A proline on an exposed loop is the landmark of this site on a CENP-V/GFA domain-containing protein from Alphaproteobacteria. The binder, an antibody Fv, starts with its heavy chain cupped around that proline and its light chain across a neighboring loop and strands.

Target: MEHRGGCHCGNLRVKLRLTRPPGDNPLRSCSCSFCRAHATRTLSDPGGLFEVWAEDWSLVEHYRFGSQTADFLICRRCGVYVGAVCETPSGLRAVVNTKALDDREAFSQGPTRRDHEGETTEARLARRGANWMPAVLHRAD

Starting design: VH: QVQLVQSGAEVKKPGASVKVSCKAFGYTFTKHNIHWVRQAPGQGLEWVGWIFPKYGMTNYAQKFQGRVTMTRDTSISTAYMELSRLRSDDTAVYYCARASQQLGALDIWGQGTMVTVSS VL: DIQMTQSPSSVSASVGDRVTIACRASESKGYNLNWYQQRPGKAPQLLIYAADLLQSGVPSRFSGSGSGTDFTLTINSLQPEDFATYYCQQYFNNRSTFGGGTKLEIK

Co-folded model of the target and the binder:
Amino acid sequence: MEHRGGCHCGNLRVKLRLTRPPGDNPLRSCSCSFCRAHATRTLSDPGGLFEVWAEDWSLVEHYRFGSQTADFLICRRCGVYVGAVCETPSGLRAVVNTKALDDREAFSQGPTRRDHEGETTEARLARRGANWMPAVLHRAD
Amino acid sequence: QVQLVQSGAEVKKPGASVKVSCKAFGYTFTKHNIHWVRQAPGQGLEWVGWIFPKYGMTNYAQKFQGRVTMTRDTSISTAYMELSRLRSDDTAVYYCARASQQLGALDIWGQGTMVTVSS
Amino acid sequence: DIQMTQSPSSVSASVGDRVTIACRASESKGYNLNWYQQRPGKAPQLLIYAADLLQSGVPSRFSGSGSGTDFTLTINSLQPEDFATYYCQQYFNNRSTFGGGTKLEIK
């Protein structure tokens, strides 16, 4: 299952490969102030793949807050949030903001709330390594 | 240039331990897993485990659990693998390899360290 | 742990030929599969990651395909430097398994 998307202005482009149909993927709504402000619906598939390109990587914000362990990818030109990435022992892992997908309407299932209070950094990285989606940022370096 | 340079060949007797080093050059050592993979003469590749240098987190293949210890020294960008209670079937070339930002994709490999276990 | 089966165990081919090497996983883990080339006396080198993504600097005559349990490495128009042993690797949930290897020999 292949899905495409990106930000509004076209700077960020994404490709998402899933192992299940859109409706069979649990969506999450994080209770943090960032995610509430964006009304995000996030998804991850450990067997899937999230790929990101940018026309101009200098216009991509790698926003960090809270534990400072994940980069929230936001286009600085148009303000659209496409997903968050985290370096883990398993490699780069991601969650995707399904609102950034072209077929976002196919992801209409209700979200579940998630809370990871009290988690150590080591436990957080291990959980993301196991549960988050493999990711590639296509940089020119 | 990005590279991994390993310690030299070792000859050991059964029951002994061996410690192989892997020094990283040309990249930020703490940002990438180091995997250890071995290859017995004429045989295929066998995964031993990995270490994440930033926090010292490790994961070992079940076959080696209890006999292998992976450590690192971030001040000299060096990873180590120690294998104890050696047997003749531990005779192999031991490689260290750096994981890229992909799924345990090993994009940079050391030259290998031959460990020979014989009576 | 996952078992990886490669076939064939060896193949003889000529320069210019097209060769296909298969890798089968005992369990489906999506796109979590990598391919490596090992020339005699050398360390392995990464060719393909995430089933079908080409590593930087690898010639375009190499391609990967498949997902789930069945994966294929294809080499179009073999060159002299392609005679080597090829390994698949599945890496999932912080654990890794290599296939048994396929030796590609000059006919």

Every structure and change in binding here is computed by a model that judges predicted interfaces, and none is measured. Binder residues are marked heavy or light and numbered sequentially along each chain, not by an antibody scheme. Each trial is compared with the working design, the best so far.

## Trial 1: light N32A

Problem: Light N32, in CDR-L1, hydrogen-bonds to the backbone of target P46. What does N32A do?

Solution: It ranks worse, and no reliable pose emerges. Alanine's side chain cannot make that bond, which is the likely cost.

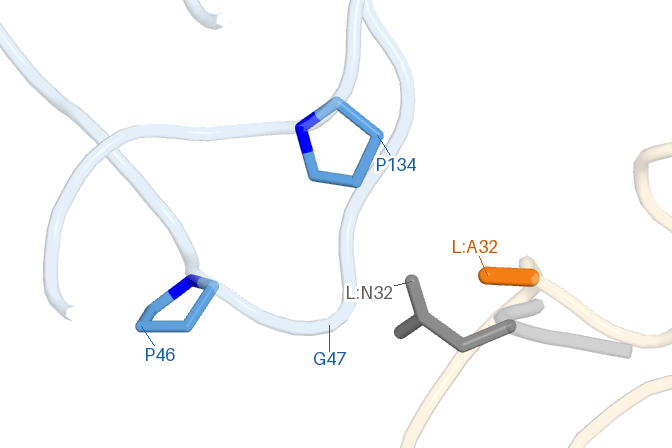
Light N32A near target P46, G47 and P134, with the old side chain gray, the new one orange and the target blue. These views use one predicted model apiece and draw its polar contacts as dashes; the description keeps to bonds found in a majority of the models.

## Trial 2: light N32S

Problem: With N32S, how does a hydroxyl compare with the amide that reaches target P46?

Solution: Predicted affinity falls, and the pose is uncertain. Serine can hydrogen-bond but may be too short here.

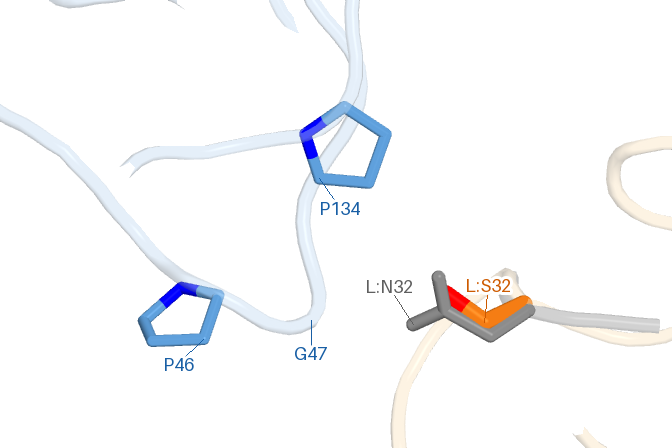
Light N32S beside target P46, G47 and P134.

## Trial 3: heavy Y55R

Problem: Heavy Y55, in CDR-H2, rests against L125 on a target helix. What follows from Y55R?

Solution: The mutation is computed to be unfavorable. The complex cannot be placed confidently, but a charged, flexible side chain probably suits leucine less than a ring does.

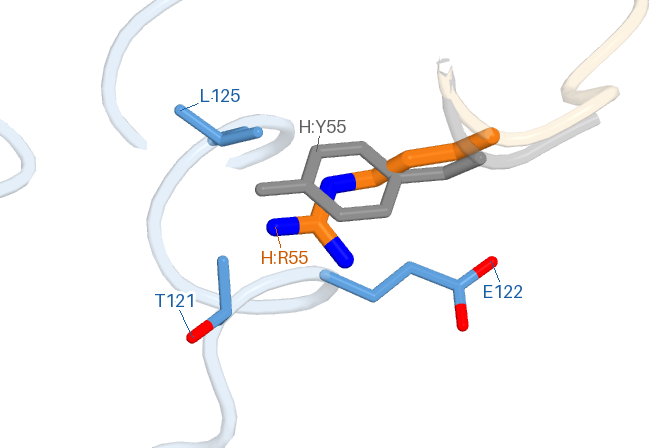
Heavy Y55R with target T121, E122 and L125.

## Trial 4: light A50V

Problem: Light A50, in CDR-L2, touches target L49. How does the larger, branched side chain of A50V fare?

Solution: It scores below the working design, without a dependable pose. The space beside target L49 may fit little more than a methyl group.

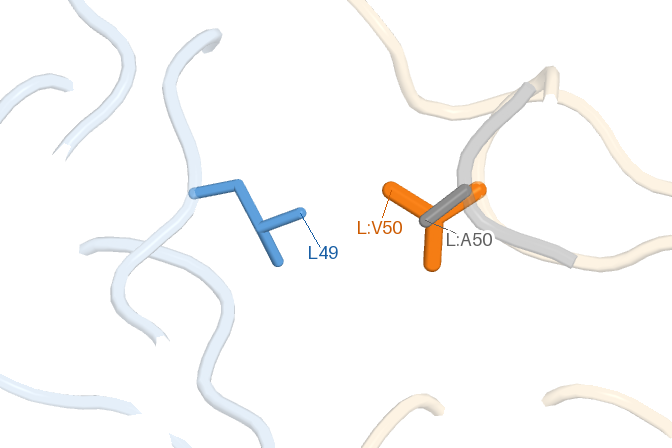
Light A50V next to target L49.

## Trial 5: light L53K

Problem: Light L53, in CDR-L2, lies against target E51. What happens when L53K brings a positive charge?

Solution: It is predicted to weaken binding, and its contacts are unresolved. Lysine could pair with glutamate, but lost packing or repulsion from nearby target R17 may matter more.

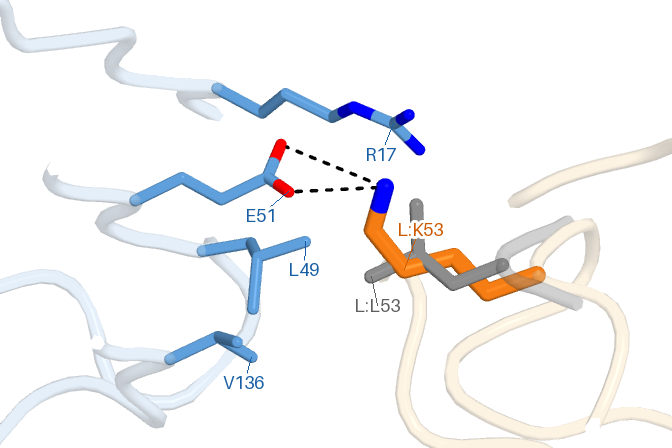
Light L53K among target R17, L49, E51 and V136.

## Trial 6: light G30S

Problem: Light G30, in CDR-L1, grazes target T19 and G47. What comes of adding a side chain with G30S?

Solution: The variant ranks worse and yields no trustworthy structure. The loop may need glycine's small size or backbone freedom.

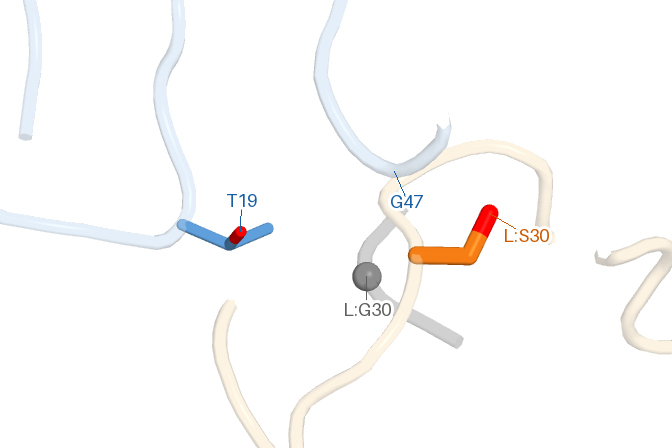
Light G30S near target T19 and G47.

## Trial 7: light A50F

Problem: A50F replaces the methyl touching target L49 with an aromatic ring. Which way does the prediction move?

Solution: Predicted affinity falls, with no settled pose. Valine and phenylalanine are both hydrophobic and larger than alanine, so crowding is a plausible shared cause.

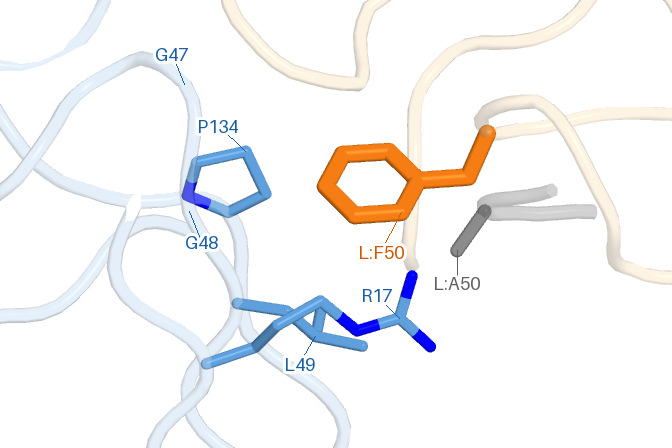
Light A50F with target R17, G47, G48, L49 and P134.

## Trial 8: heavy Q102L

Problem: Heavy Q102, in CDR-H3, brushes target G91, A135 and V136. How does Q102L suit these nonpolar neighbors?

Solution: It is computed to be unfavorable. No clear pose is available to explain why, though a partly exposed position might prefer a polar side chain.

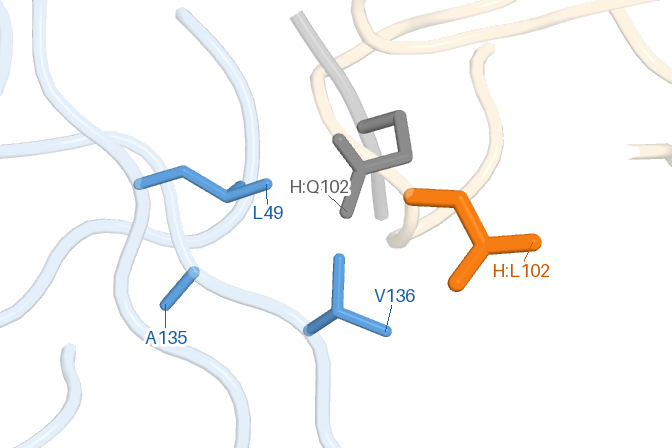
Heavy Q102L near target L49, A135 and V136.

## Trial 9: heavy F52Y

Problem: Heavy F52, in CDR-H2, presses against the landmark proline, target P89. What does the added hydroxyl of F52Y do?

Solution: Predicted affinity rises, and F52Y joins the working design. Tyrosine keeps the same contact, a ring against proline, so the contacts do not explain the gain.

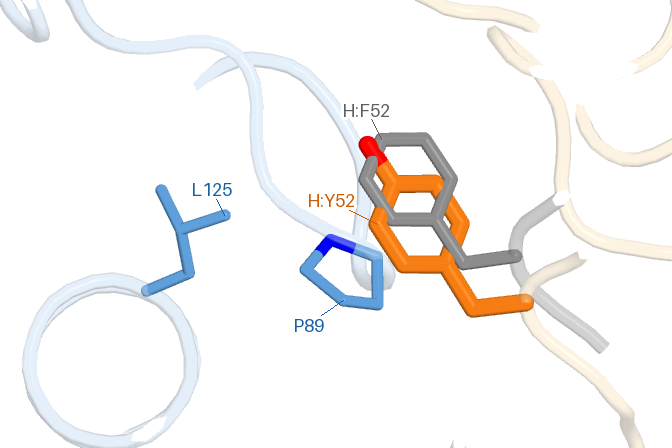
Heavy F52Y beside target P89 and L125.

## Trial 10: heavy S100F

Problem: Heavy S100, in CDR-H3, has no consistent contact with the target. What does a large ring do in S100F?

Solution: It scores below the working design, and its placement is uncertain. The bulk may disturb the loop's shape.

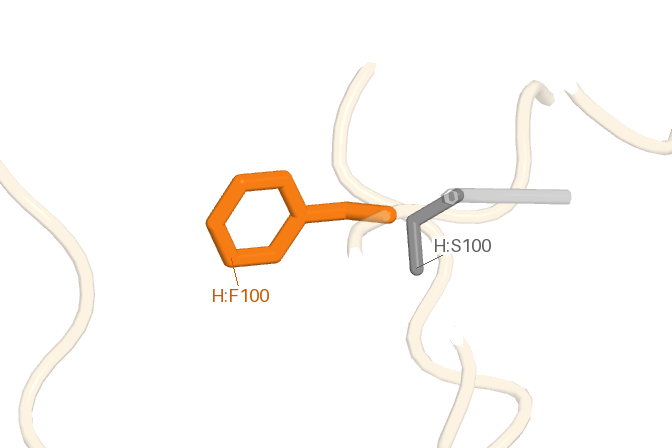
Heavy S100F, with no target residue close enough to draw.

## Trial 11: heavy A99L

Problem: Next door, heavy A99 also lacks a steady target partner. How does A99L fare?

Solution: It ranks far better and is carried forward with heavy F52Y. Leucine reaches target S90, and new packing appears between heavy Y52 and target T88, heavy Y55 and target T121, and heavy Q101 and target E87. Meanwhile, heavy Q101 loses its hydrogen bond to target E87, and heavy Q102 loses its backbone bond and packing with target L92. Leucine probably fills a gap and reseats the heavy loops, outweighing those losses.

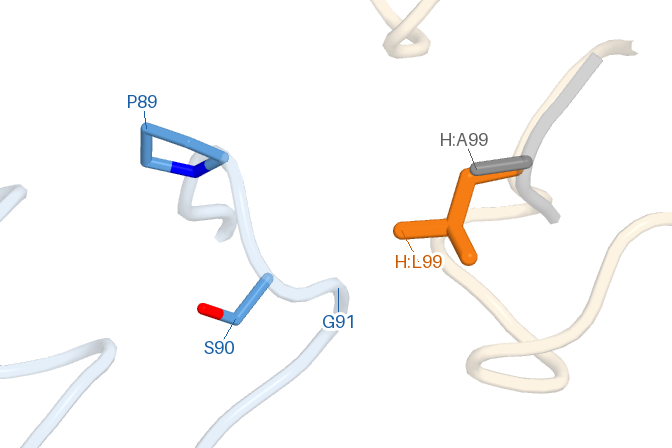
Heavy A99L by target P89, S90 and G91.

## Trial 12: light N32L

Problem: Light N32 bonds to the backbone of target P46. In the updated working design, what does N32L, similar in size but nonpolar, do?

Solution: Predicted affinity falls sharply, and no convincing pose is found. With alanine, serine and leucine all ranking lower, the position seems to need both asparagine's reach and its polarity.

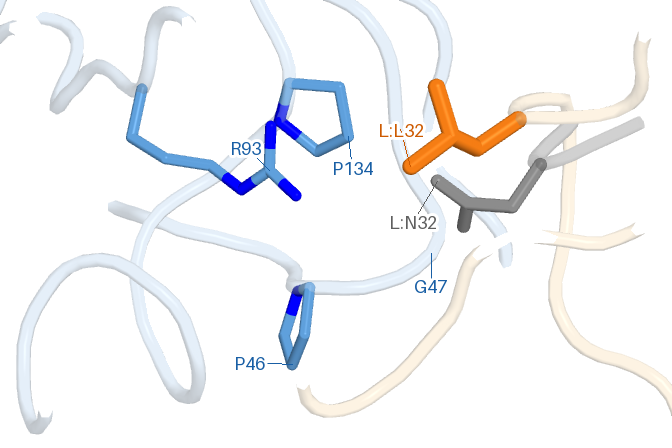
Light N32L among target P46, G47, R93 and P134.

## Trial 13: heavy Y55R

Problem: Heavy Y55 now lies along target T121, E122 and L125. What does Y55R do in this setting?

Solution: It is predicted to weaken binding greatly. Arginine holds no steady target contact, even with the acidic target E122 nearby. Heavy Y52 also loses target T88, and heavy Q101 loses packing with target G91 and a hydrogen bond to the backbone of target L92. The tyrosine ring likely braces the heavy chain against the helix.

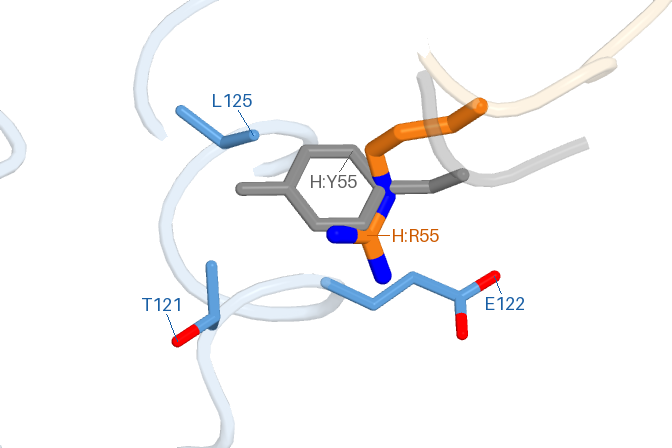
Heavy Y55R alongside target T121, E122 and L125.

## Trial 14: light N94V

Problem: Light N94, in CDR-L3, hydrogen-bonds to target S90. What is the effect of N94V?

Solution: It ranks about the same, and the working design keeps asparagine. Valine only skims target S90, and heavy L99 loses its contact with that serine. This hydrogen bond may be worth little more than the bonds to water it replaces.

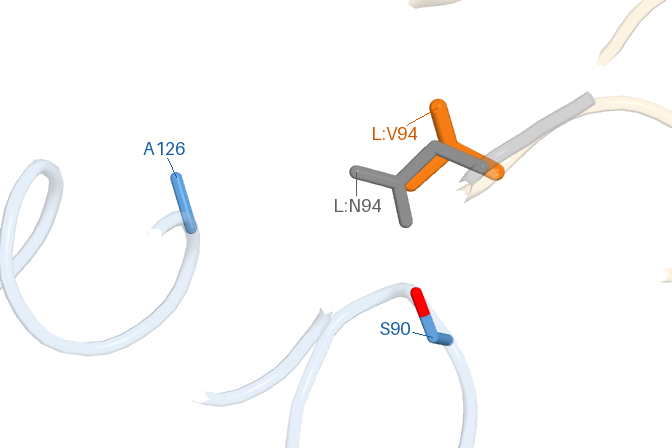
Light N94V near target S90 and A126.

## Trial 15: light K29V

Problem: Light K29, in CDR-L1, makes only glancing contact with target G47. What does the shorter, uncharged side chain of K29V change?

Solution: It scores far above the working design and is kept. Valine's own contact with target G47 is still faint, but light Y31 gains packing with target L49, light N32 a hydrogen bond to target R93, and heavy M57 packing with target A126. The effect is probably indirect, with valine settling CDR-L1 into a shape that fits better.

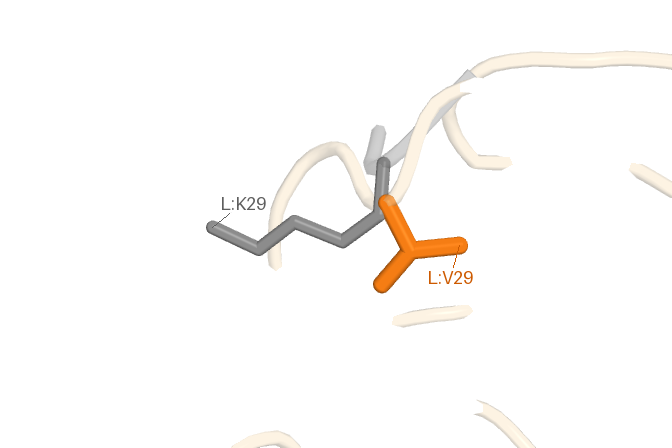
Light K29V, with no target residue near enough to show.

## What the target wants

The best design overall combines heavy F52Y+A99L with light K29V. It ranks far better than the start, and its interface is predicted with confidence.

Final design: VH: QVQLVQSGAEVKKPGASVKVSCKAFGYTFTKHNIHWVRQAPGQGLEWVGWIYPKYGMTNYAQKFQGRVTMTRDTSISTAYMELSRLRSDDTAVYYCARLSQQLGALDIWGQGTMVTVSS VL: DIQMTQSPSSVSASVGDRVTIACRASESVGYNLNWYQQRPGKAPQLLIYAADLLQSGVPSRFSGSGSGTDFTLTINSLQPEDFATYYCQQYFNNRSTFGGGTKLEIK

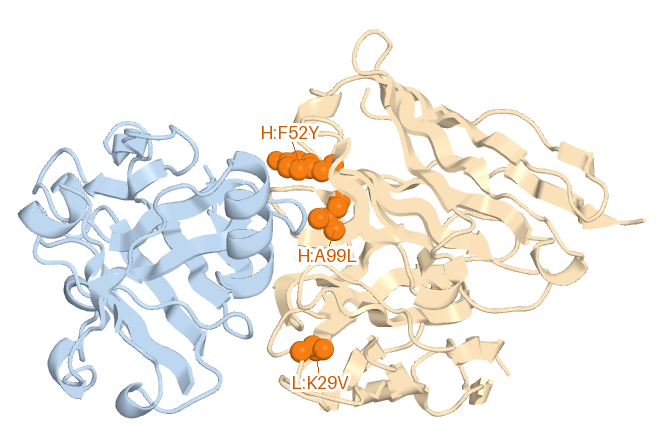
The final complex, with the target pale blue, the binder pale orange and the side chains that differ from the start as orange spheres.

The predictions favor a largely aromatic cup around target P89, built from heavy N33, W50, Y52 and M57, with leucine at heavy 99 against target S90 and tyrosine at heavy 55 on the helix. Heavy Q101 bonds to the backbone of target T88 and L92, while heavy K31 forms a salt bridge with target E87.

On the light chain, they favor asparagine at 32 for target P46 and R93, supported by valine at light 29 and glycine at light 30. Alanine suits light 50 beside target L49, and leucine suits light 53. Light Y31 and D52 meet target R17 through packing and a salt bridge, respectively, though no trial tests them. Light 94 tolerates valine.

The predictions argue against extra bulk at light 30, light 50 and heavy 100, positive charge at heavy 55 and light 53, leucine at heavy 102, and giving up the amide at light 32.